# An antibody Fv against NikR

The target was the CopG family transcriptional regulator NikR from Haloredivivus sp.

Target sequence: MSGLHQDLNDRDELRGEMNAVIVVRHPHKHEHGISEISHRFDDVVTTQLHSKLNSEKCLEVFHTNGSAEKIIEFYNQLEGSKHTESVNILPQNTP

Starting Fv, numbered sequentially along each chain: VH: QVQLVQSGPEVKKPGTSMKISCKASGFTSDYDVAQWVRQARGQRLEWIGWIDTKKGETNYAQKFQERVTITRDMSTSTAYMELSSLRSEDTAVYYCAASYTPGSAPYYWGQGTLVTVSS VL: DIQMTQSPSSLSASVGDRVTITCRASQSIHRFLNWYQQKPGRAPKLLIYAASFLRSGVPSRFSGSGSGTDFTLTISSLQPEDFATYYCQQSYSDPLTFGQGTKLEIK

Modelled complex:
């Protein structure tokens, strides 16, 4: 989290568009709530991988591409949700 | 980039209605929510409500619920805000703003429309 | 409704000064905190979204920090164009609410 905002804030050319991976850990019972959030941002989600970690916990991996502002808002809504235990965002390297 | 252009200033008598337009131009992004906010002289910004321009869904601040109607025309990329039963306390600059979702920051703002309500 | 309280209400500073403005929410808003700059007769301009991310085109002398209830906007070296009123605003839940503003004036 802290590294992401420094990278974007220091490099103005990256604030408009980005590619990022968002990794979400959540209880299995909260899967519908995660899906509700992601549907509001489906235009920036290019790939979603769902994995069961065990009988109670799940992992979502969202590959995102598009407006940096929209991707960060998606991240923020996931992080602020009662449905998530942890949310991490990893920007993709630029050339 | 998005530009939001609002209709011009209005002078109104108490008890009447006003309707402000907000036209988006240069818009190629997915800013689907139009937010409406006002600011009276020397006061903080006050949220009025929003409309999801694709779905037509609205949400209004309770203070304005009985008097405000927010609409849109998708063919002209224009949102509208109408406030009825005007009072002198409604004198303010009214702004439209664009956001991705209701919970997202309003990233683009119109120039503002001064509405003056006086007898 | 979530109340937003800014401090200070006004501030006098000189070009080159480091300026800090704080904002407190009446309940946790996570990172749903935005900062705006407004000059007289102009619409608010978004500077920072999600507590700490600079809007495209905003100078890097601006920075935001905080989460939960306590947030800070910092200008590391004040420039003449930075004299304005600053507002924080939460977007966590409707109704959206703004702080009362901080007027930053030249000393």
């Amino acid at each position: 989290m802290s590294g992401l905002h420094q990278d974007l804030n220091d490099r103005d050319e990256l604030r408009g568009e980005m590619n990022a991976v968002i990794v979400v850990r959540h209880p299995h019972k909260h899967e519908h709530g995660i899906s509700e959030i992601s549907h509001r941002f489906d235009d920036v989600v290019t790939t979603q991988l769902h994995s069961k970690l065990n009988s109670e916990k799940c992992l979502e991996v969202f590959h995102t591409n598009g407006s940096a502002e929209k991707i960060i808002e998606f991240y923020n809504q996931l992080e602020g949700s009662k449905h998530t235990e942890s949310v991490n965002i990893l920007p993709q390297n630029t050339p | 980039q998005v530009q939001l252009v609002q209709s011009g200033p209005e002078v109104k008598k108490p008890g009447t209605s006003m309707k402000i337009s907000c036209k988006a131009s240069g818009f190629t992004s997915d800013y689907d929510v139009a937010q409406w906010v006002r600011q009276a002289r020397g006061q903080r910004l006050e949220w009025i409500g929003w409309i999801d321009t694709k779905k037509g869904e609205t949400n209004y601040a309770q203070k304005f619920q009985e008097r405000v109607t927010i609409t849109r025309d998708m063919s002209t990329s224009t949102a509208y805000m109408e406030l009825s039963s005007l009072r002198s306390e409604d004198t303010a600059v009214y702004y439209c703003a664009a956001s991705y979702t209701p919970g997202s920051a309003p990233y683009y703002w119109g120039q503002g429309t001064l509405v003056t309500v006086s007898s | 409704d979530i109340q937003m309280t800014q401090s200070p209400s006004s501030l006098s500073a000189s070009v080159g000064d480091r300026v800090t403005i704080t904002c407190r929410a009446s309940q946790s808003i996570h990172r749903f905190l935005n900062w705006y700059q407004q000059k007289p007769g102009r619409a608010p301009k978004l500077l920072i979204y999600a507590a700490s991310f600079l809007r495209s085109g905003v100078p890097s002398r601006f920075s935001g920090s905080g989460s939960g209830t306590d947030f800070t906007l910092t200008i590391s070296s004040l420039q003449p164009e930075d004299f304005a009123t600053y507002y924080c605003q939460q977007s966590y839940s409707d109704p959206l609410t703004f702080g009362q503003g901080t007027k930053l004036e030249i000393k």

All structures and effects described here were predicted by computation, and binding was never measured.

## The heavy-chain loops and light R31

Heavy Y107→W + light R31→I was predicted to weaken binding sharply. In CDR-H3, Y107 had rested against target E69 and hydrogen-bonded to E73, while R31 in CDR-L1 had touched target M1 and made a backbone hydrogen bond with N76. Losing the tyrosine hydroxyl or the arginine charge may have mattered, but the mutant could not be placed reliably.

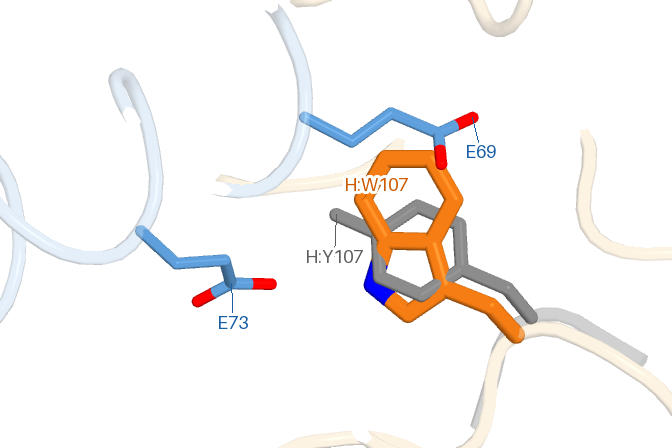
Heavy Y107→W, overlaid on the earlier pose near target E69 and E73, with the old side chain gray, the new one orange and target residues blue. Dashes in these pictures mark polar contacts in a single prediction; only those that persist from model to model count as bonds in the text.

Predicted binding also fell steeply with heavy D30→E + light R31→Q. D30, in CDR-H1, lay near the like-charged target D43, and glutamate would have preserved that repulsion. Both mutants so far had removed R31, suggesting a role for it, although neither isolated it or gave a dependable pose.

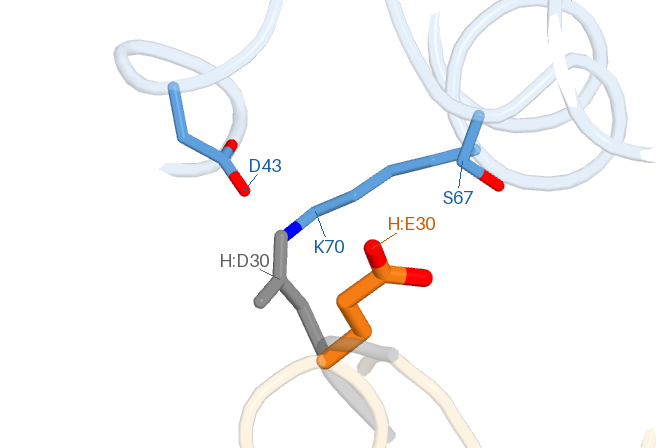
Heavy D30→E near target D43, S67 and K70.

## CDR-L2 and the target's N-terminal helix

Light F53→N + L54→H was predicted to weaken binding greatly. F53 had nestled among target M1, L4, H5, L8 and I72, and L54 had leaned on N9 and R15. The pose became uncertain, plausibly because a small polar asparagine could not cover the largely hydrophobic patch under F53.

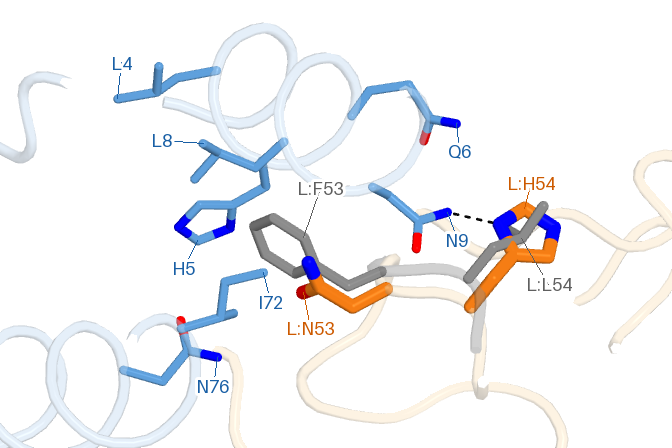
Light F53→N + L54→H among target L4, H5, L8, N9 and I72.

Light A50→N + S52→N likewise brought a large predicted weakening. A50 had grazed target I72 and N76, while S52 had touched H5 and made a backbone hydrogen bond with N9. Crowding at position 50 was one possibility, but no trustworthy pose emerged to show it.

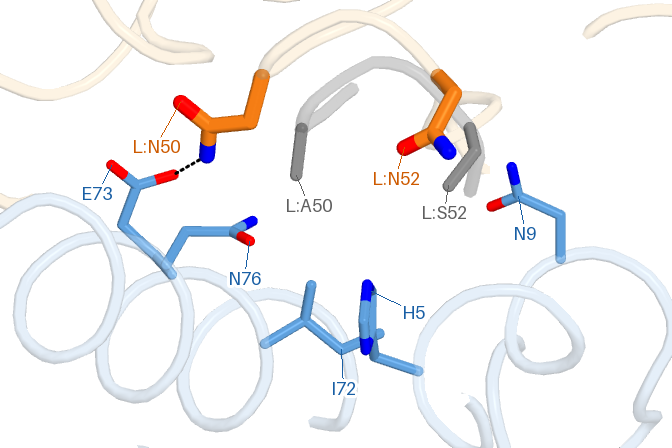
Light A50→N + S52→N near target H5, N9, I72 and N76.

## CDR-H3 and the neighboring loops

Heavy S104→T + Y107→R left predicted binding about the same. T104 still touched target E73, and R107 formed salt bridges with E69 and E73. Those gains may have been offset nearby, where heavy Y100 stopped packing against target E69, heavy T101 left F41, and heavy A105 lost its backbone hydrogen bond to E73. The starting design was retained.

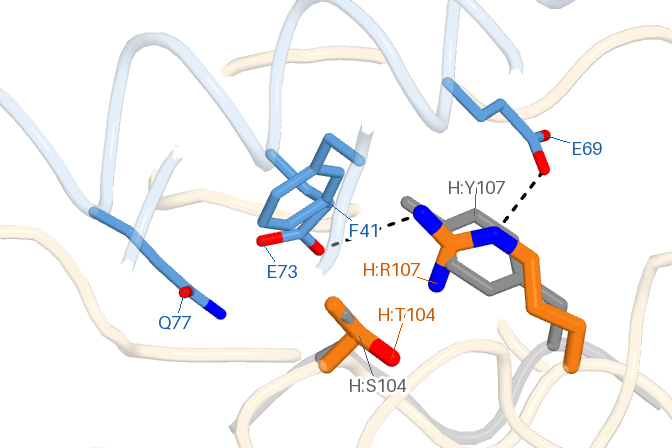
Heavy S104→T + Y107→R near target F41, E69 and E73.

With heavy Y31→L + light F32→L, binding was predicted to weaken severely. Y31 had only brushed target E69, whereas F32 had lain against N76 and Q77. The ring at light 32 therefore seemed the greater loss, though the mutant's placement was too uncertain to tell.

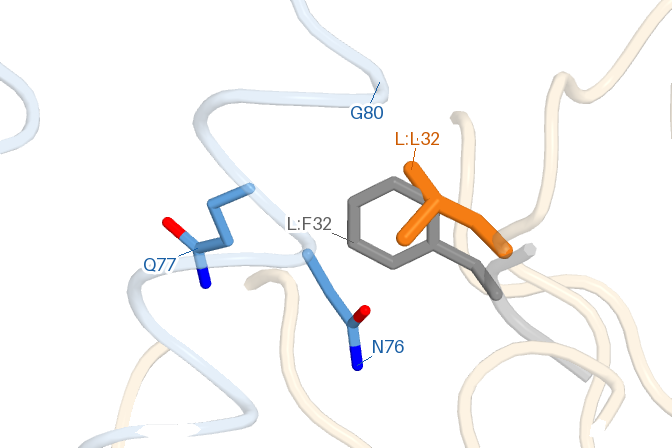
Light F32→L beside target N76, Q77 and G80.

Heavy Y100→F + S104→T was predicted to strengthen binding and became the best design so far. F100 gave up tyrosine's hydrogen bonds to target S67 and E69, but stayed against E69 and K70 and reached E73. T104, with its extra methyl group, now touched target F41 as well as E73, and light S56 gained a backbone hydrogen bond to E69. Closer packing apparently outweighed the lost polar contacts. Since T104 had also appeared in a neutral mutant, it could not be credited alone.

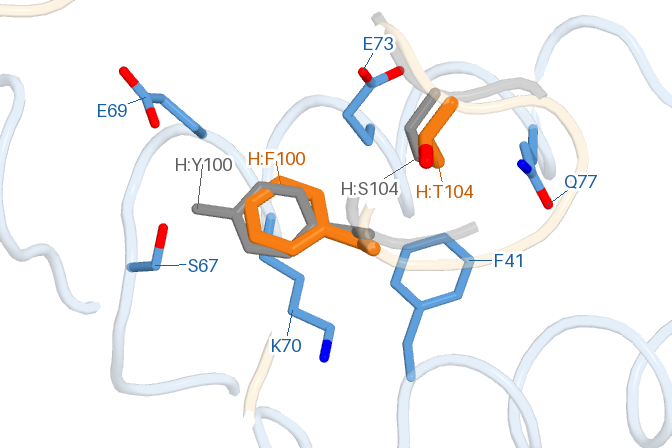
Heavy Y100→F + S104→T near target F41, S67, E69, K70 and E73.

Adding heavy G103→I + light S56→W was predicted to weaken binding drastically, and no reliable pose remained. G103 had skimmed target Q77, and S56 had held the new bond to E69. Isoleucine may have restricted the CDR-H3 turn, or tryptophan may have been too bulky at the edge of CDR-L2.

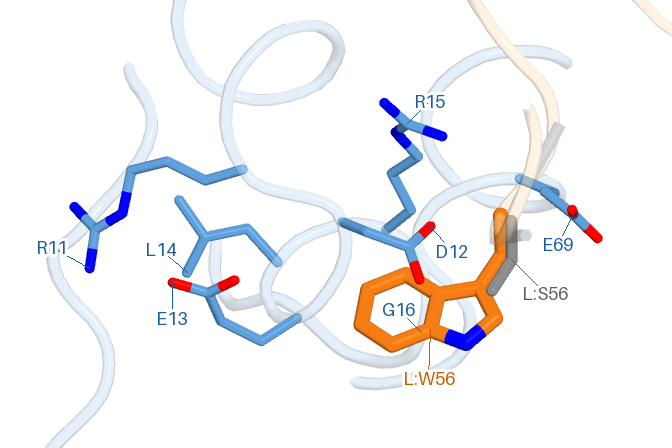
Light S56→W, overlaid on the earlier pose near target D12, R15, G16 and E69.

Light L54→F + S56→V weakened predicted binding. F54 still touched target N9 but lost the backbone hydrogen bond to it and the contact with R15, while V56 no longer bonded to E69. Light R55, G57 and V58 also lost backbone hydrogen bonds to target R15 or D12, suggesting that the larger side chains had displaced the whole segment.

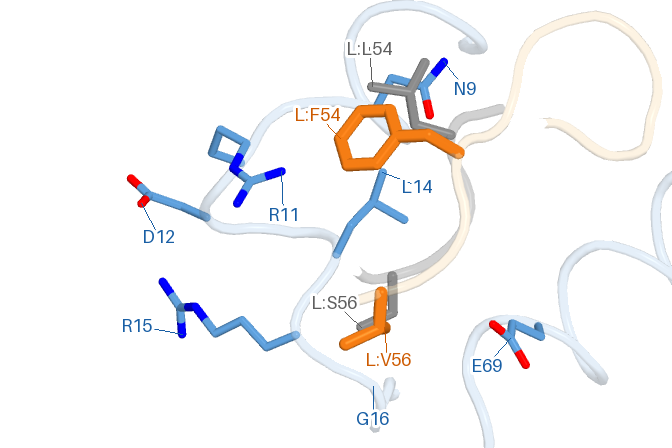
Light L54→F + S56→V near target N9, D12, R15 and E69.

## CDR-L1 and the heavy-chain contacts

For light H30→K + S93→D, the prediction was stronger binding, and both mutations were carried forward. H30 had simply rested on target G80. K30 also hydrogen-bonded to its backbone, a suitable role for a long, flexible donor at the end of a helix, and light F32 gained contact with G80. Position 93 in CDR-L3 had no persistent target contact before or after, so its contribution was unclear.

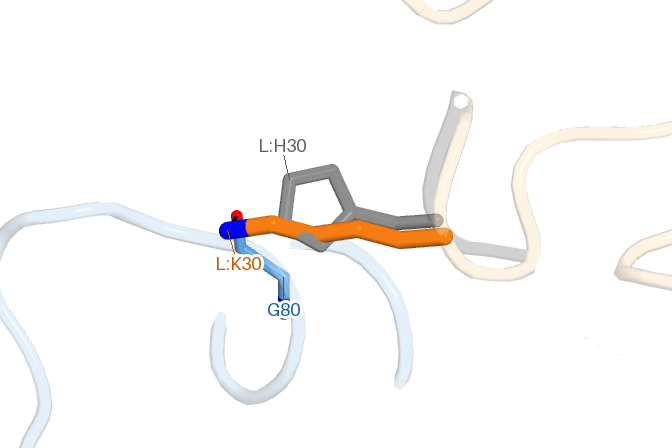
Light H30→K beside target G80.

Heavy T104→S + light K30→W was predicted to weaken binding substantially. S104 kept target E73 but lost F41, and W30 lay against E79 and G80 without lysine's hydrogen bond. Heavy P102 also lost a backbone hydrogen bond to target Q77. Heavy T101 picked up F41 and Q77, evidently without compensating. The result fitted a preference for threonine and lysine but did not separate them.

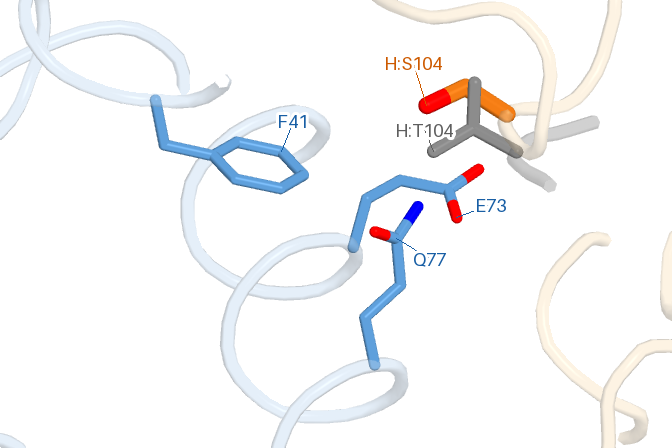
Heavy T104→S near target F41, E73 and Q77.

Weaker binding was also predicted for heavy D30→S + A105→F. Serine removed the repulsion with target D43 and kept a backbone hydrogen bond to K70. F105, however, pressed against target E73 in place of alanine's backbone hydrogen bond. Heavy Y107 lost its bond to E73 too, and heavy T104 left F41. Disturbing CDR-H3 probably cost more than any charge relief returned.

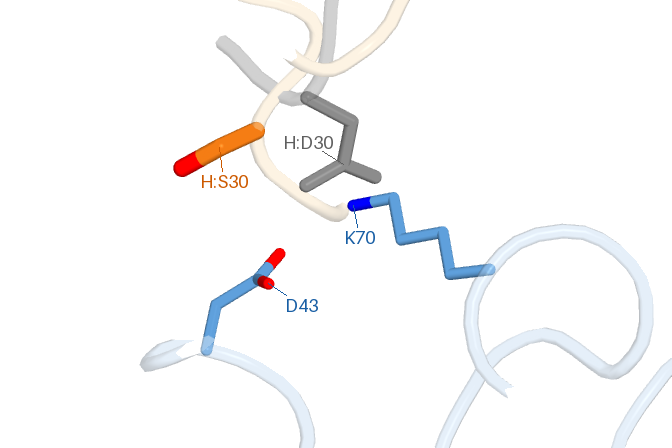
Heavy D30→S near target D43 and K70.

## CDR-L2 around target H5 and N9

Light S52→D + S91→T was predicted to strengthen binding, making this mutant the best design so far. D52 traded serine's backbone hydrogen bond with target N9 for a hydrogen bond to H5 and contact with M1. A carboxylate plausibly suited both the histidine and the start of the helix. Heavy G103 and light G57 gained backbone hydrogen bonds to target Q77 and E13, respectively, although light R31 and F32 lost their contacts with N76. Position 91 had no lasting target contact with either residue, leaving its role unexplained.

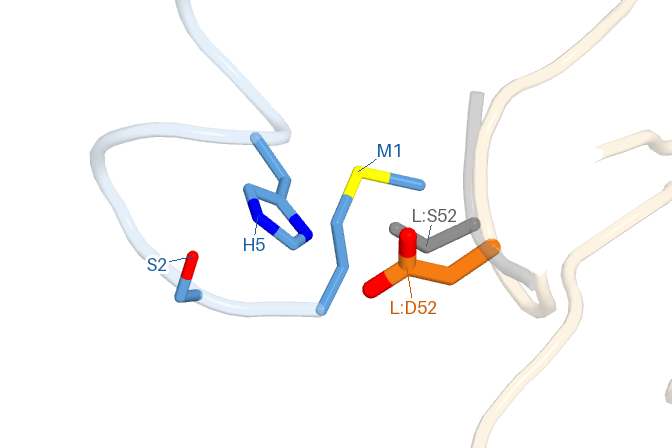
Light S52→D near target M1, S2 and H5.

Heavy D30→N + light L54→R was predicted to weaken binding despite favorable-looking contacts. N30 replaced the repulsion with a hydrogen bond to target D43, and R54 kept its backbone bond to N9 while forming a salt bridge with D10. Light D52 lost target M1 and light G57 lost its bond to E13, hinting at a shift in CDR-L2, but the contacts did not fully explain the decline.

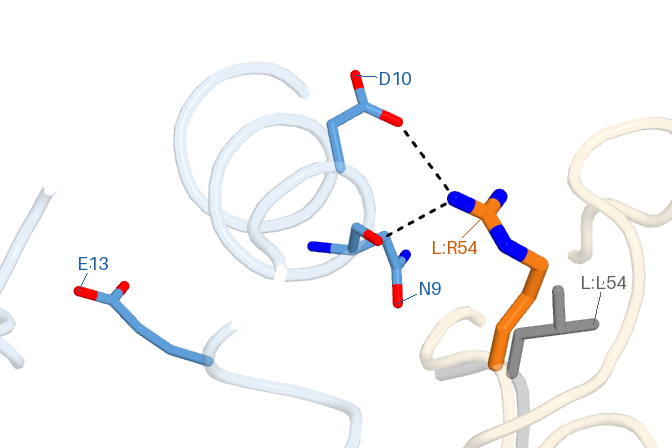
Light L54→R near target N9, D10 and E13.

Light D52→G + F53→L produced a large predicted weakening and left the pose in doubt. Glycine removed the side chain that had engaged target M1 and H5, and leucine replaced the ring that had covered H5, L8 and I72. As with the earlier asparagine at 53, the paired mutation obscured the cause, but hydrophobicity there was not enough to rescue this mutant.

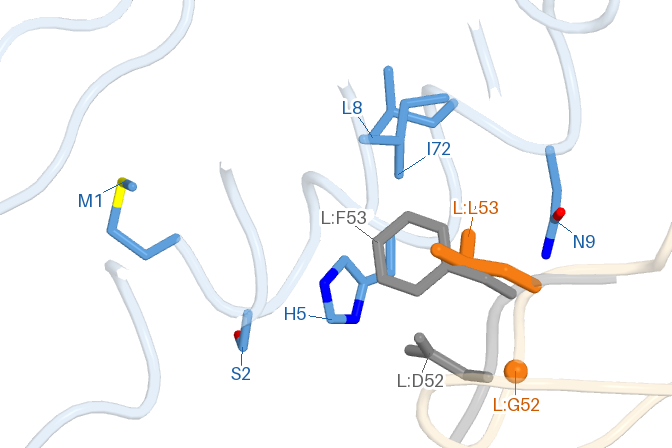
Light D52→G + F53→L near target M1, H5, L8 and I72.

## The whole interface

The best design overall carried heavy Y100→F + S104→T and light H30→K + S52→D + S91→T + S93→D. It had a confidently modelled interface and was predicted to bind far more strongly than the starting Fv.

Final sequence: VH: QVQLVQSGPEVKKPGTSMKISCKASGFTSDYDVAQWVRQARGQRLEWIGWIDTKKGETNYAQKFQERVTITRDMSTSTAYMELSSLRSEDTAVYYCAASFTPGTAPYYWGQGTLVTVSS VL: DIQMTQSPSSLSASVGDRVTITCRASQSIKRFLNWYQQKPGRAPKLLIYAADFLRSGVPSRFSGSGSGTDFTLTISSLQPEDFATYYCQQTYDDPLTFGQGTKLEIK

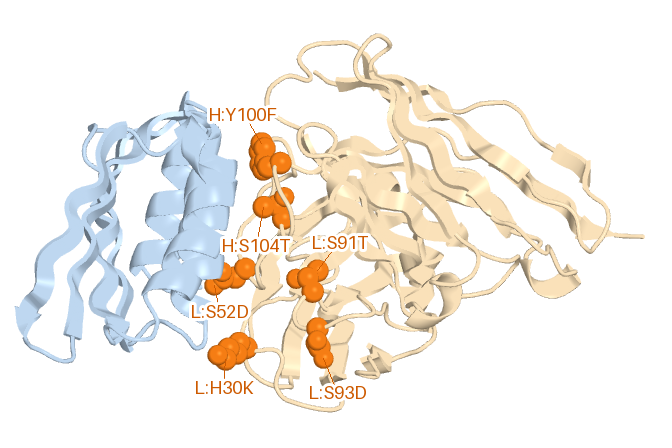
The final complex, with the target pale blue, the binder pale orange and side chains that differ from the start as orange spheres.

With every mutation tested in a pair, preferences at single positions remained inferences. Against the target helix bearing E69, E73 and Q77, the predictions favored phenylalanine at heavy 100, threonine at heavy 104 to reach target F41, and small residues at heavy 103 and 105, where the backbone made the hydrogen bonds. Heavy 107 suited a donor to target E73, with tyrosine retained and arginine tolerated.

On the light chain, they favored lysine at 30 for target G80, arginine at 31, aspartate at 52 for target H5, and phenylalanine at both 32 and 53, the latter covering target L8 and I72. They argued against enlarging light A50 or S56 and against replacing light L54. Relieving the repulsion between heavy D30 and target D43 brought no net gain in the pairs tried, and new salt bridges did not pay off when neighboring contacts were lost.